Engineer: How does a nanobody grip a helical surface crowded with carboxylates, where burying a charge without a partner is costly and hydrophobic side chains are few? The site is on an EscE/YscE/SsaE family type III secretion system needle protein co-chaperone.

The target sequence is MTTNEHQRVMDELQALIDDTQQTLRRFETNGMDEQMPVDYEKLLDILDGAIKQQREHTQGMLSR

The starting nanobody is EVQLVESGGGLVQPGGSLRLSCAASGFPVTRYAISWVRQAPGKGLEWIGRIRALGVPSYNPSLKSLVTISRDNSKNTLYLQMNSLRAEDTATYYCARPLGPGGIPPGSVSGLDYWGQGTTVTVSS

In silico complex, binder last:
């Protein structure tokens, strides 16, 4: 994977993280974490997965 | 296993400040809405506030000006900063976690399933 391909993947993961955090913020502000707990947990799963993928991708870039 | 361990309690003079810690193990502190709760001698449980996944705390309105909740994710630890302490702030302070990641009503203590042992704060001259 080239440097540009790594950067594109990192940018896509960051966009997913940012979008998910924005949705979570809306949930927490409006009490939807209480009212829609299953959907809130799915959003937490998405965020955790995206962060994990970003960390693993970075570690793969640094391996030799 | 899920554990919460409070620390940092002690004797403090009126007007003083104190920072309590809640060290969590068995789960990431970012996944659950963890609350601080206190119990003064001879009184019921009083919800202080909580911190949710994004790290933005919410507070009992009657205590909001006196406390700050924060979190250090790298240490899996929450903090309760208390300022301008008064004799009525004498209590055992707990951190507590609900069973699932979904929220419970603000101010609720009935939905908190995992509790620490508590740390005692005494505000006295």
């Amino acid at each position: 994977m080239t440097t540009n391909e790594h950067q594109r993947v990192m940018d896509e993961l960051q966009a997913l993280i940012d979008d998910t955090q924005q949705t979570l913020r809306r949930f927490e502000t409006n009490g939807m974490d209480e009212q829609m707990p299953v959907d809130y947990e799915k959003l937490l799963d998405i965020l955790d997965g995206a962060i994990k993928q970003q960390r693993e991708h970075t570690q793969g870039m640094l391996s030799r | 296993e899920v554990q919460l361990v409070e620390s940092g309690g002690g004797l403090v003079q009126p007007g003083g400040s104190l920072r309590l810690s809640c060290a969590a193990s068995g789960f990431p502190v970012t996944r659950y809405a963890i609350s601080w709760v206190r119990q003064a001698p001879g009184k019921g449980l009083e919800w202080i506030g909580r911190i949710r996944a994004l790290g933005v705390p919410s507070y009992n309105p009657s205590l909001k000006s006196l406390v700050t909740i924060s979190r250090d994710n790298s240490k899996n630890t929450l903090y309760l900063q208390m300022n301008s302490l008064r004799a009525e702030d004498t209590a055992t302070y707990y951190c507590a976690r609900p069973l699932g990641p979904g929220g419970i009503p603000p101010g609720s203590v009935s939905g908190l399933d995992y509790w620490g042992q508590g740390t005692t704060v005494t505000v006295s001259s």

Analyst: Every structure and binding effect here is predicted by a model, with nothing measured. Each candidate is compared with the parent, the best design so far.

Engineer: What does R52K+P57I do in the binder's CDR2?

Analyst: The start has no reliable pose, so the old contacts are unknown. The pair is predicted to improve binding greatly and becomes the parent. K52 forms salt bridges with target D33 and E34, lies against E28 and D33, and hydrogen-bonds to the E28 backbone. I57 makes no lasting contact. That suggests lysine matters, but the changes are not separated.

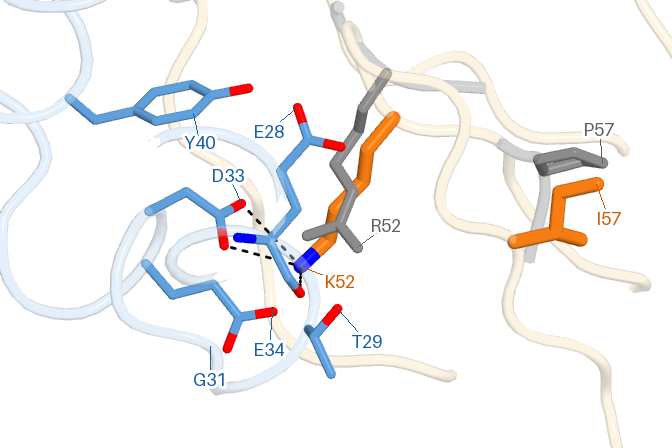
R52K+P57I near target E28, D33 and E34, with old side chains gray, new ones orange and target residues blue. Only one of the repeated predictions is pictured each time, with dashes for its possible hydrogen bonds; the text counts only contacts that most of the models share.

Engineer: And P105K in CDR3, where proline grazes target E34?

Analyst: Computed binding is about level, so the parent stays. Lysine also just grazes E34, forming no salt bridge.

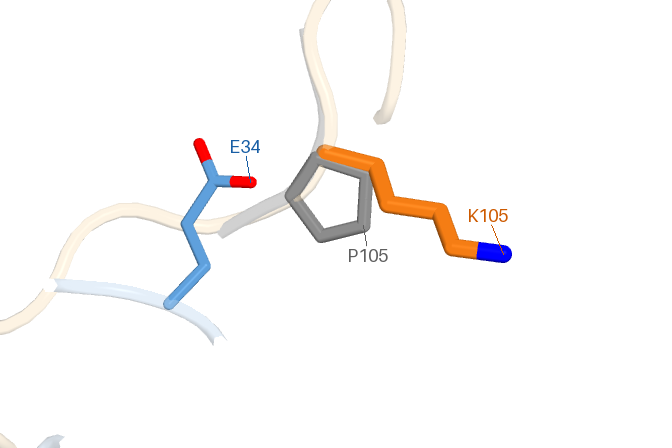
P105K beside target E34.

Engineer: What about R31N+A53Y? R31 in CDR1 rests on target L44 and pairs with D45 and D48, while the backbone of A53 in CDR2 hydrogen-bonds to target E28.

Analyst: It ranks far worse, with no dependable pose. Lost salt bridges or crowding by tyrosine could each be responsible.

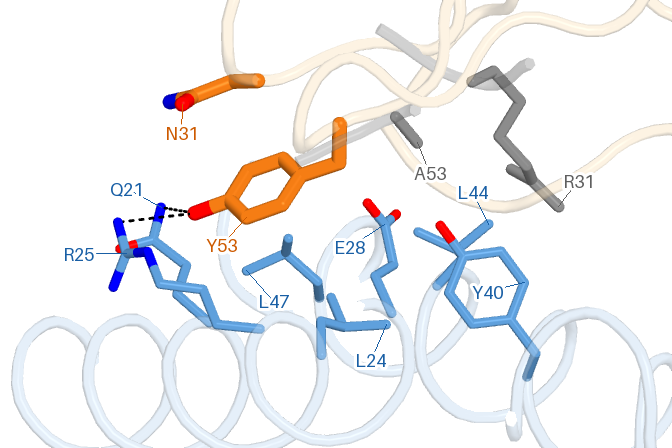
R31N+A53Y with target E28, Y40 and L44.

Engineer: L54 in CDR2 nestles against target Q21, L24, R25 and E28, its backbone bonding to E28. How does L54Y fare?

Analyst: Computed binding goes down sharply, and the pose becomes uncertain. This patch probably fits leucine's shape better than a long, rigid ring.

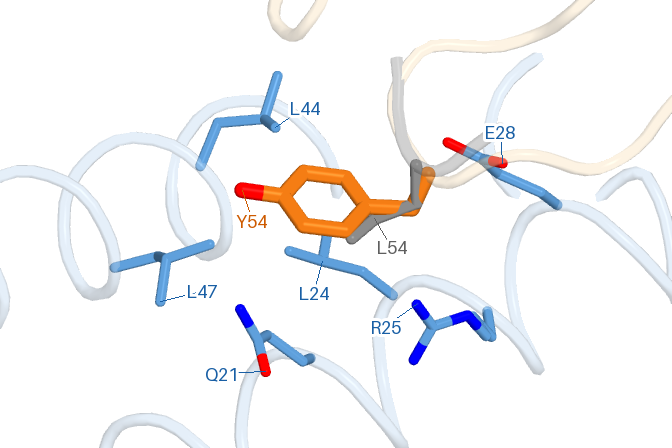
L54Y among target Q21, L24, R25 and E28.

Engineer: I104A shortens a CDR3 side chain that only brushes target E34. What happens?

Analyst: It ranks about the same and is not kept. Alanine still brushes E34, and binder P101 gains contact with target Y40. The isoleucine seems dispensable.

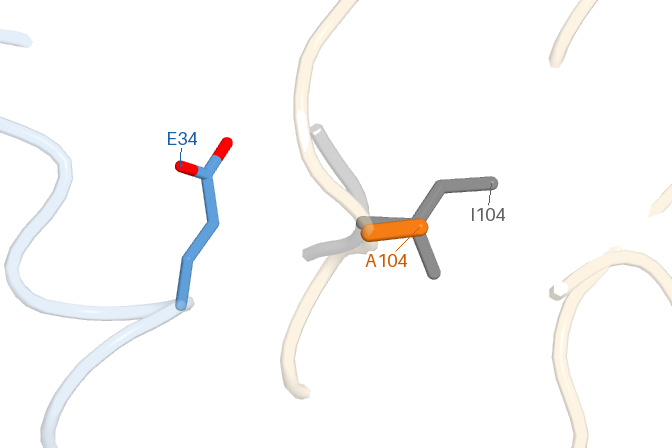
I104A beside target E34.

Engineer: Take K52H+G102R. K52 bridges target D33 and E34, and G102 in CDR3 skims target D33, P37 and Y40.

Analyst: The pair is predicted to weaken binding severely, leaving no credible pose. Shorter, mostly neutral histidine probably cannot keep the bridges, though arginine may also interfere.

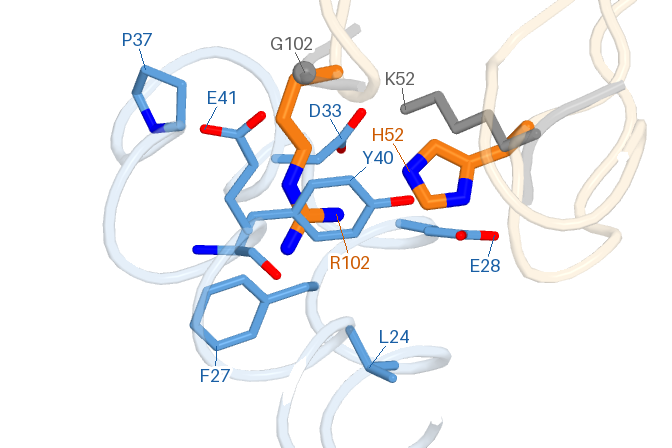
K52H+G102R laid onto the parent's pose, near target E28, D33, P37 and Y40.

Engineer: What of A53E alone, at the position whose backbone bonds to target E28?

Analyst: It is predicted to impair binding. The backbone bond survives, glutamate contacts target Y40 and L44 and hydrogen-bonds to Y40, and binder V56 gains a backbone bond to target E28. But the new carboxylate sits near E28, and repulsion plausibly outweighs those gains.

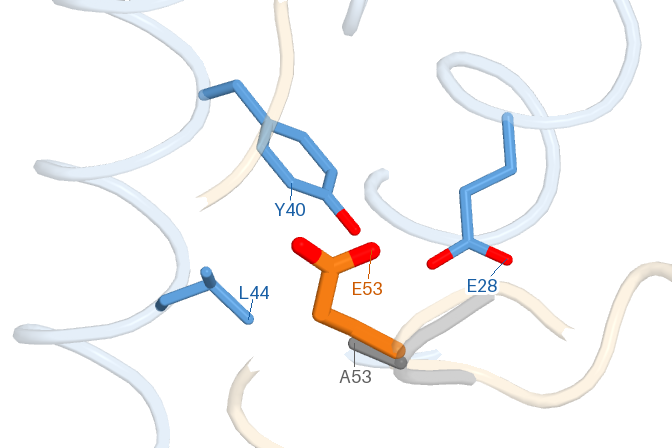
A53E with target E28, Y40 and L44.

Engineer: R31V+P106R replaces the arginine paired with target D45 and D48, and a CDR3 proline in light contact with target E34. The result?

Analyst: Computed binding goes far down, without a settled pose. Both candidates lacking R31 fare badly, which hints that its salt bridges matter, but each carries another change.

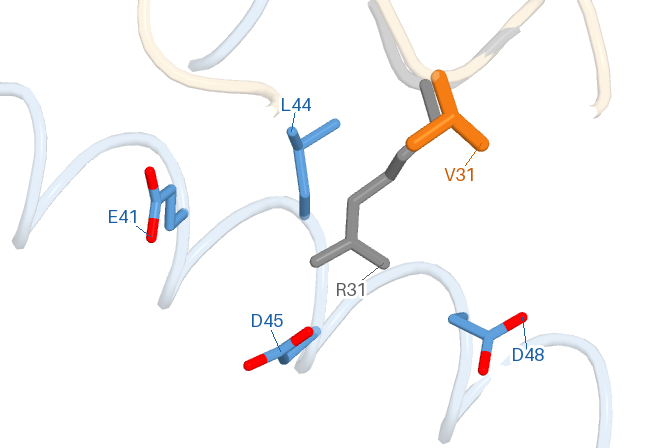
R31V near target L44, D45 and D48.

Engineer: How about K52Y alone, replacing the lysine that engages target E28, D33 and E34?

Analyst: It ranks much worse and cannot be placed reliably. This isolates position 52, where a positive charge near the two paired acids appears important.

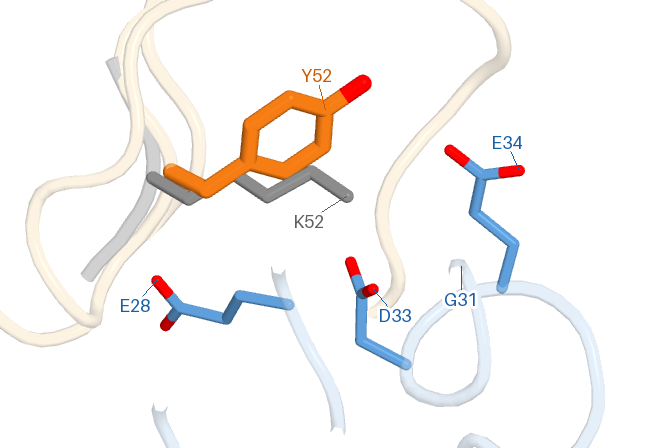
K52Y laid onto the parent's pose, near target E28, D33 and E34.

Engineer: The backbone of G103 in CDR3 hydrogen-bonds to target D33. What does G103L do?

Analyst: It is predicted to diminish binding. Leucine leans on D33 without that bond, and binder K52 loses its bridge to target E34, although binder R31 gains packing against target D48. A side chain here may shift the loop.

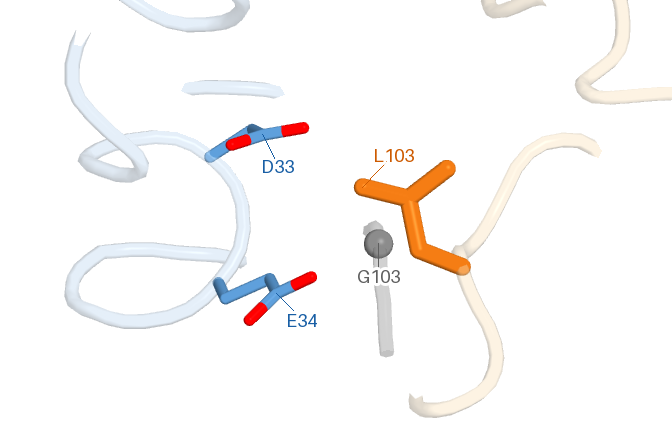
G103L beside target D33 and E34.

Engineer: And G103E+P106Y, changing that same glycine and the proline at the fringe of target E34?

Analyst: This candidate ranks worse. E103 holds no stable contact and Y106 only grazes E34, while binder I104 settles against target D33 and Y40. Losing the glycine's bond is a plausible cause, though tyrosine may contribute.

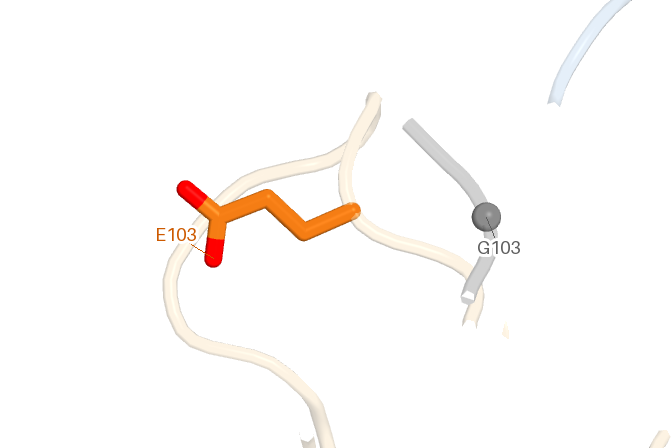
G103E, with the old binder laid onto the new pose and no target residue close enough to draw.

Engineer: What if G103Q puts a neutral, polar residue where glycine bonds to target D33?

Analyst: Computed binding goes down. Glutamine finds no steady partner, though binder R31 gains packing with target D48 and binder V56 a backbone bond to target E28. Hydrophobic, acidic and neutral polar replacements all lose the D33 bond, suggesting that it needs glycine's small size or flexibility.

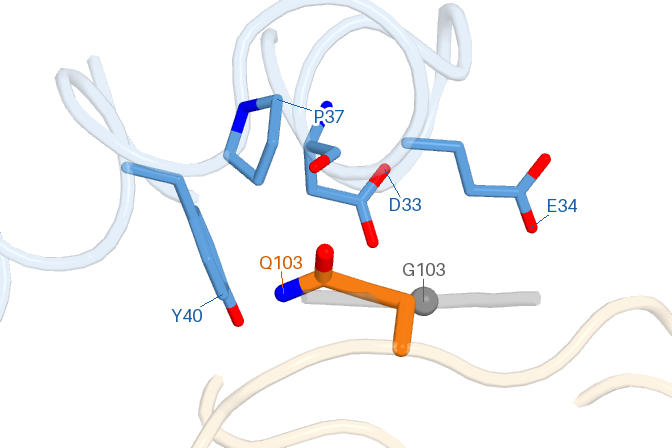
G103Q near target D33, E34, P37 and Y40.

Engineer: Consider R50Y+A53H in CDR2. R50 forms a salt bridge with target E34, and A53 has its backbone bond to target E28.

Analyst: The pair is predicted to impair binding heavily, and no trustworthy pose emerges. The missing charge, the bulk at 53, or both could explain it.

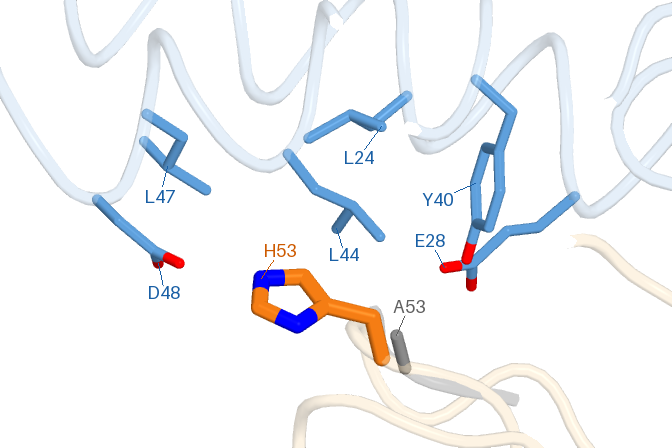
A53H near target E28, Y40 and L44.

Engineer: How does L54R+G103Y do? It changes the leucine lying against target Q21, L24, R25 and E28, and the glycine bonded to target D33.

Analyst: It ranks far worse, with no clear placement. Both positions are sensitive to single changes, so neither can take the blame alone.

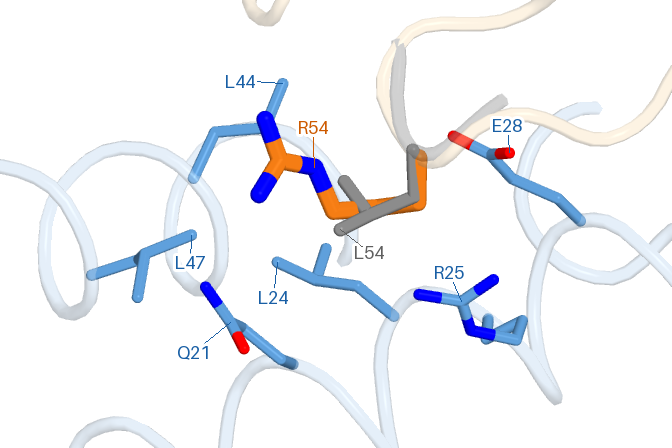
L54R among target Q21, L24, R25 and E28.

Engineer: And L54D by itself, on that same patch?

Analyst: It is predicted to weaken binding greatly, and the pose is unresolved. Aspartate offers less hydrophobic surface and would bring negative charge near target E28. Together with L54Y, this suggests a need for both aliphatic character and fit.

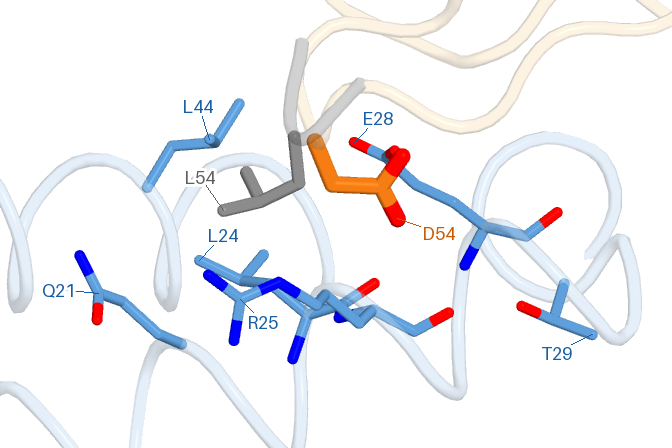
L54D laid onto the parent's pose, near target Q21, L24, R25 and E28.

Engineer: G102F adds a ring where glycine skims target D33, P37 and Y40. What follows?

Analyst: Computed binding is essentially unchanged, so the parent is still R52K+P57I. Phenylalanine rests on P37, a contact that brings no evident benefit.

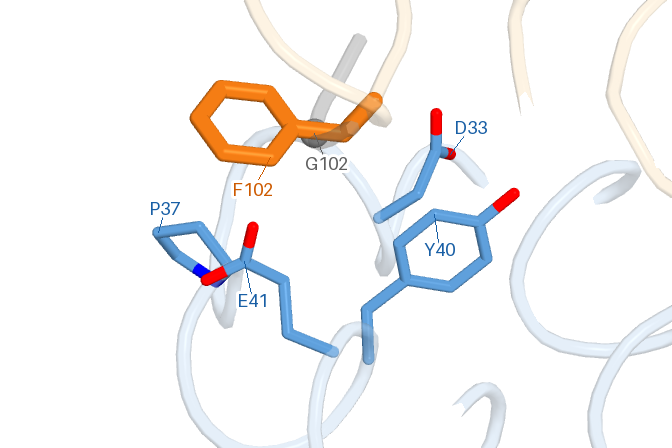
G102F near target D33, P37 and Y40.

Engineer: What about G100R in CDR3, where glycine has no consistent target contact?

Analyst: It is predicted to strengthen binding and is carried into the parent. Arginine forms a salt bridge with target E41, probably helping because its length reaches another acid without costing existing contacts.

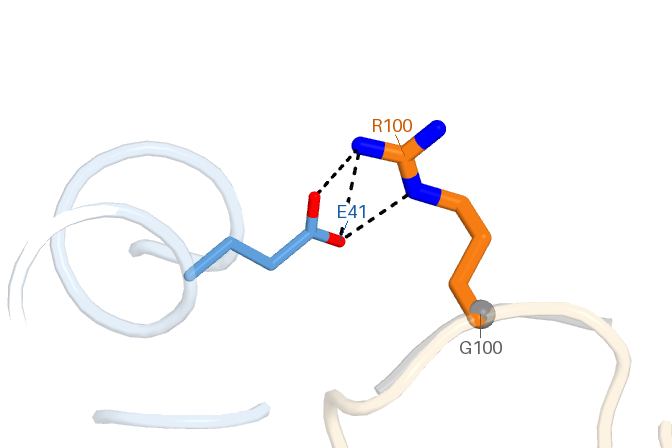
G100R beside target E41.

Engineer: Binder A33 in CDR1 has no regular target contact. How does A33Y compare with this parent?

Analyst: Computed binding goes up, and the change is kept. Tyrosine lies against target D33 and hydrogen-bonds to it, while the bond from binder G103 to that residue becomes backbone to backbone. The ring likely fills unused space while supplying a polar partner.

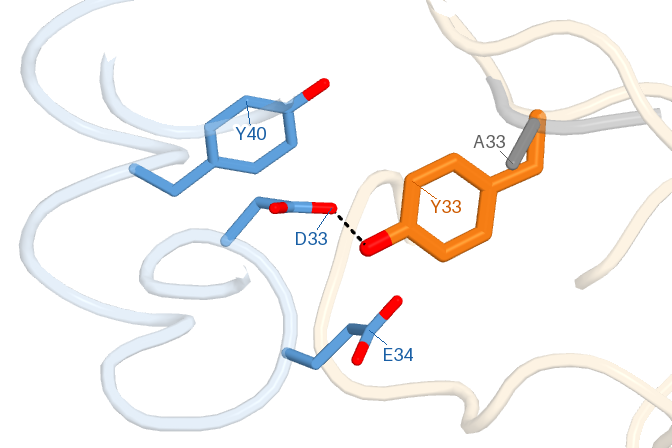
A33Y near target D33, E34 and Y40.

Engineer: Which design is best overall?

Analyst: A33Y+R52K+P57I+G100R, which ranks far better than the start, with moderate confidence in its predicted interface.

Its sequence is EVQLVESGGGLVQPGGSLRLSCAASGFPVTRYYISWVRQAPGKGLEWIGRIKALGVISYNPSLKSLVTISRDNSKNTLYLQMNSLRAEDTATYYCARPLRPGGIPPGSVSGLDYWGQGTTVTVSS

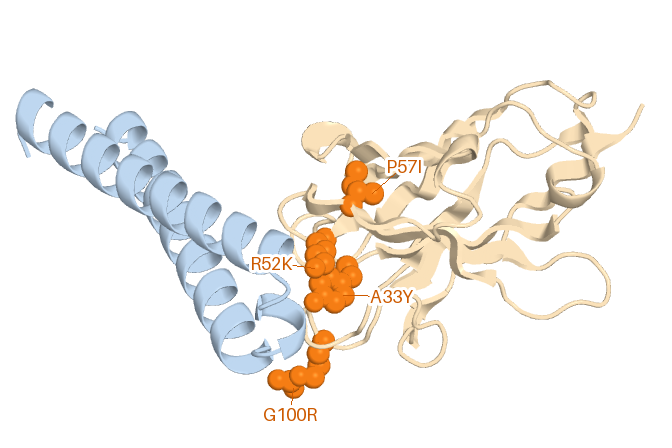
The final complex, with the target pale blue, the binder pale orange and side chains differing from the start as orange spheres.

Engineer: So what does this target want from a binder?

Analyst: The predictions favor long, positive side chains placed to meet particular acids: binder R31 with target D45 and D48, R50 with target E34, K52 with target D33 and E34, and R100 with target E41. Charge at the fringe, as in P105K, adds little.

For packing, they favor leucine at binder position 54, against target L24 and its neighbors, and a hydrogen-bonding tyrosine at 33. Binder V56 adds contact with target E28, and binder P101 with target E41 and L44. They also favor small residues at binder A53 and G103, whose backbones do the bonding. What they disfavor is removing the paired positive charges, placing an acid beside target E28, swapping L54 for an aromatic or charged residue, and giving position 103 a side chain.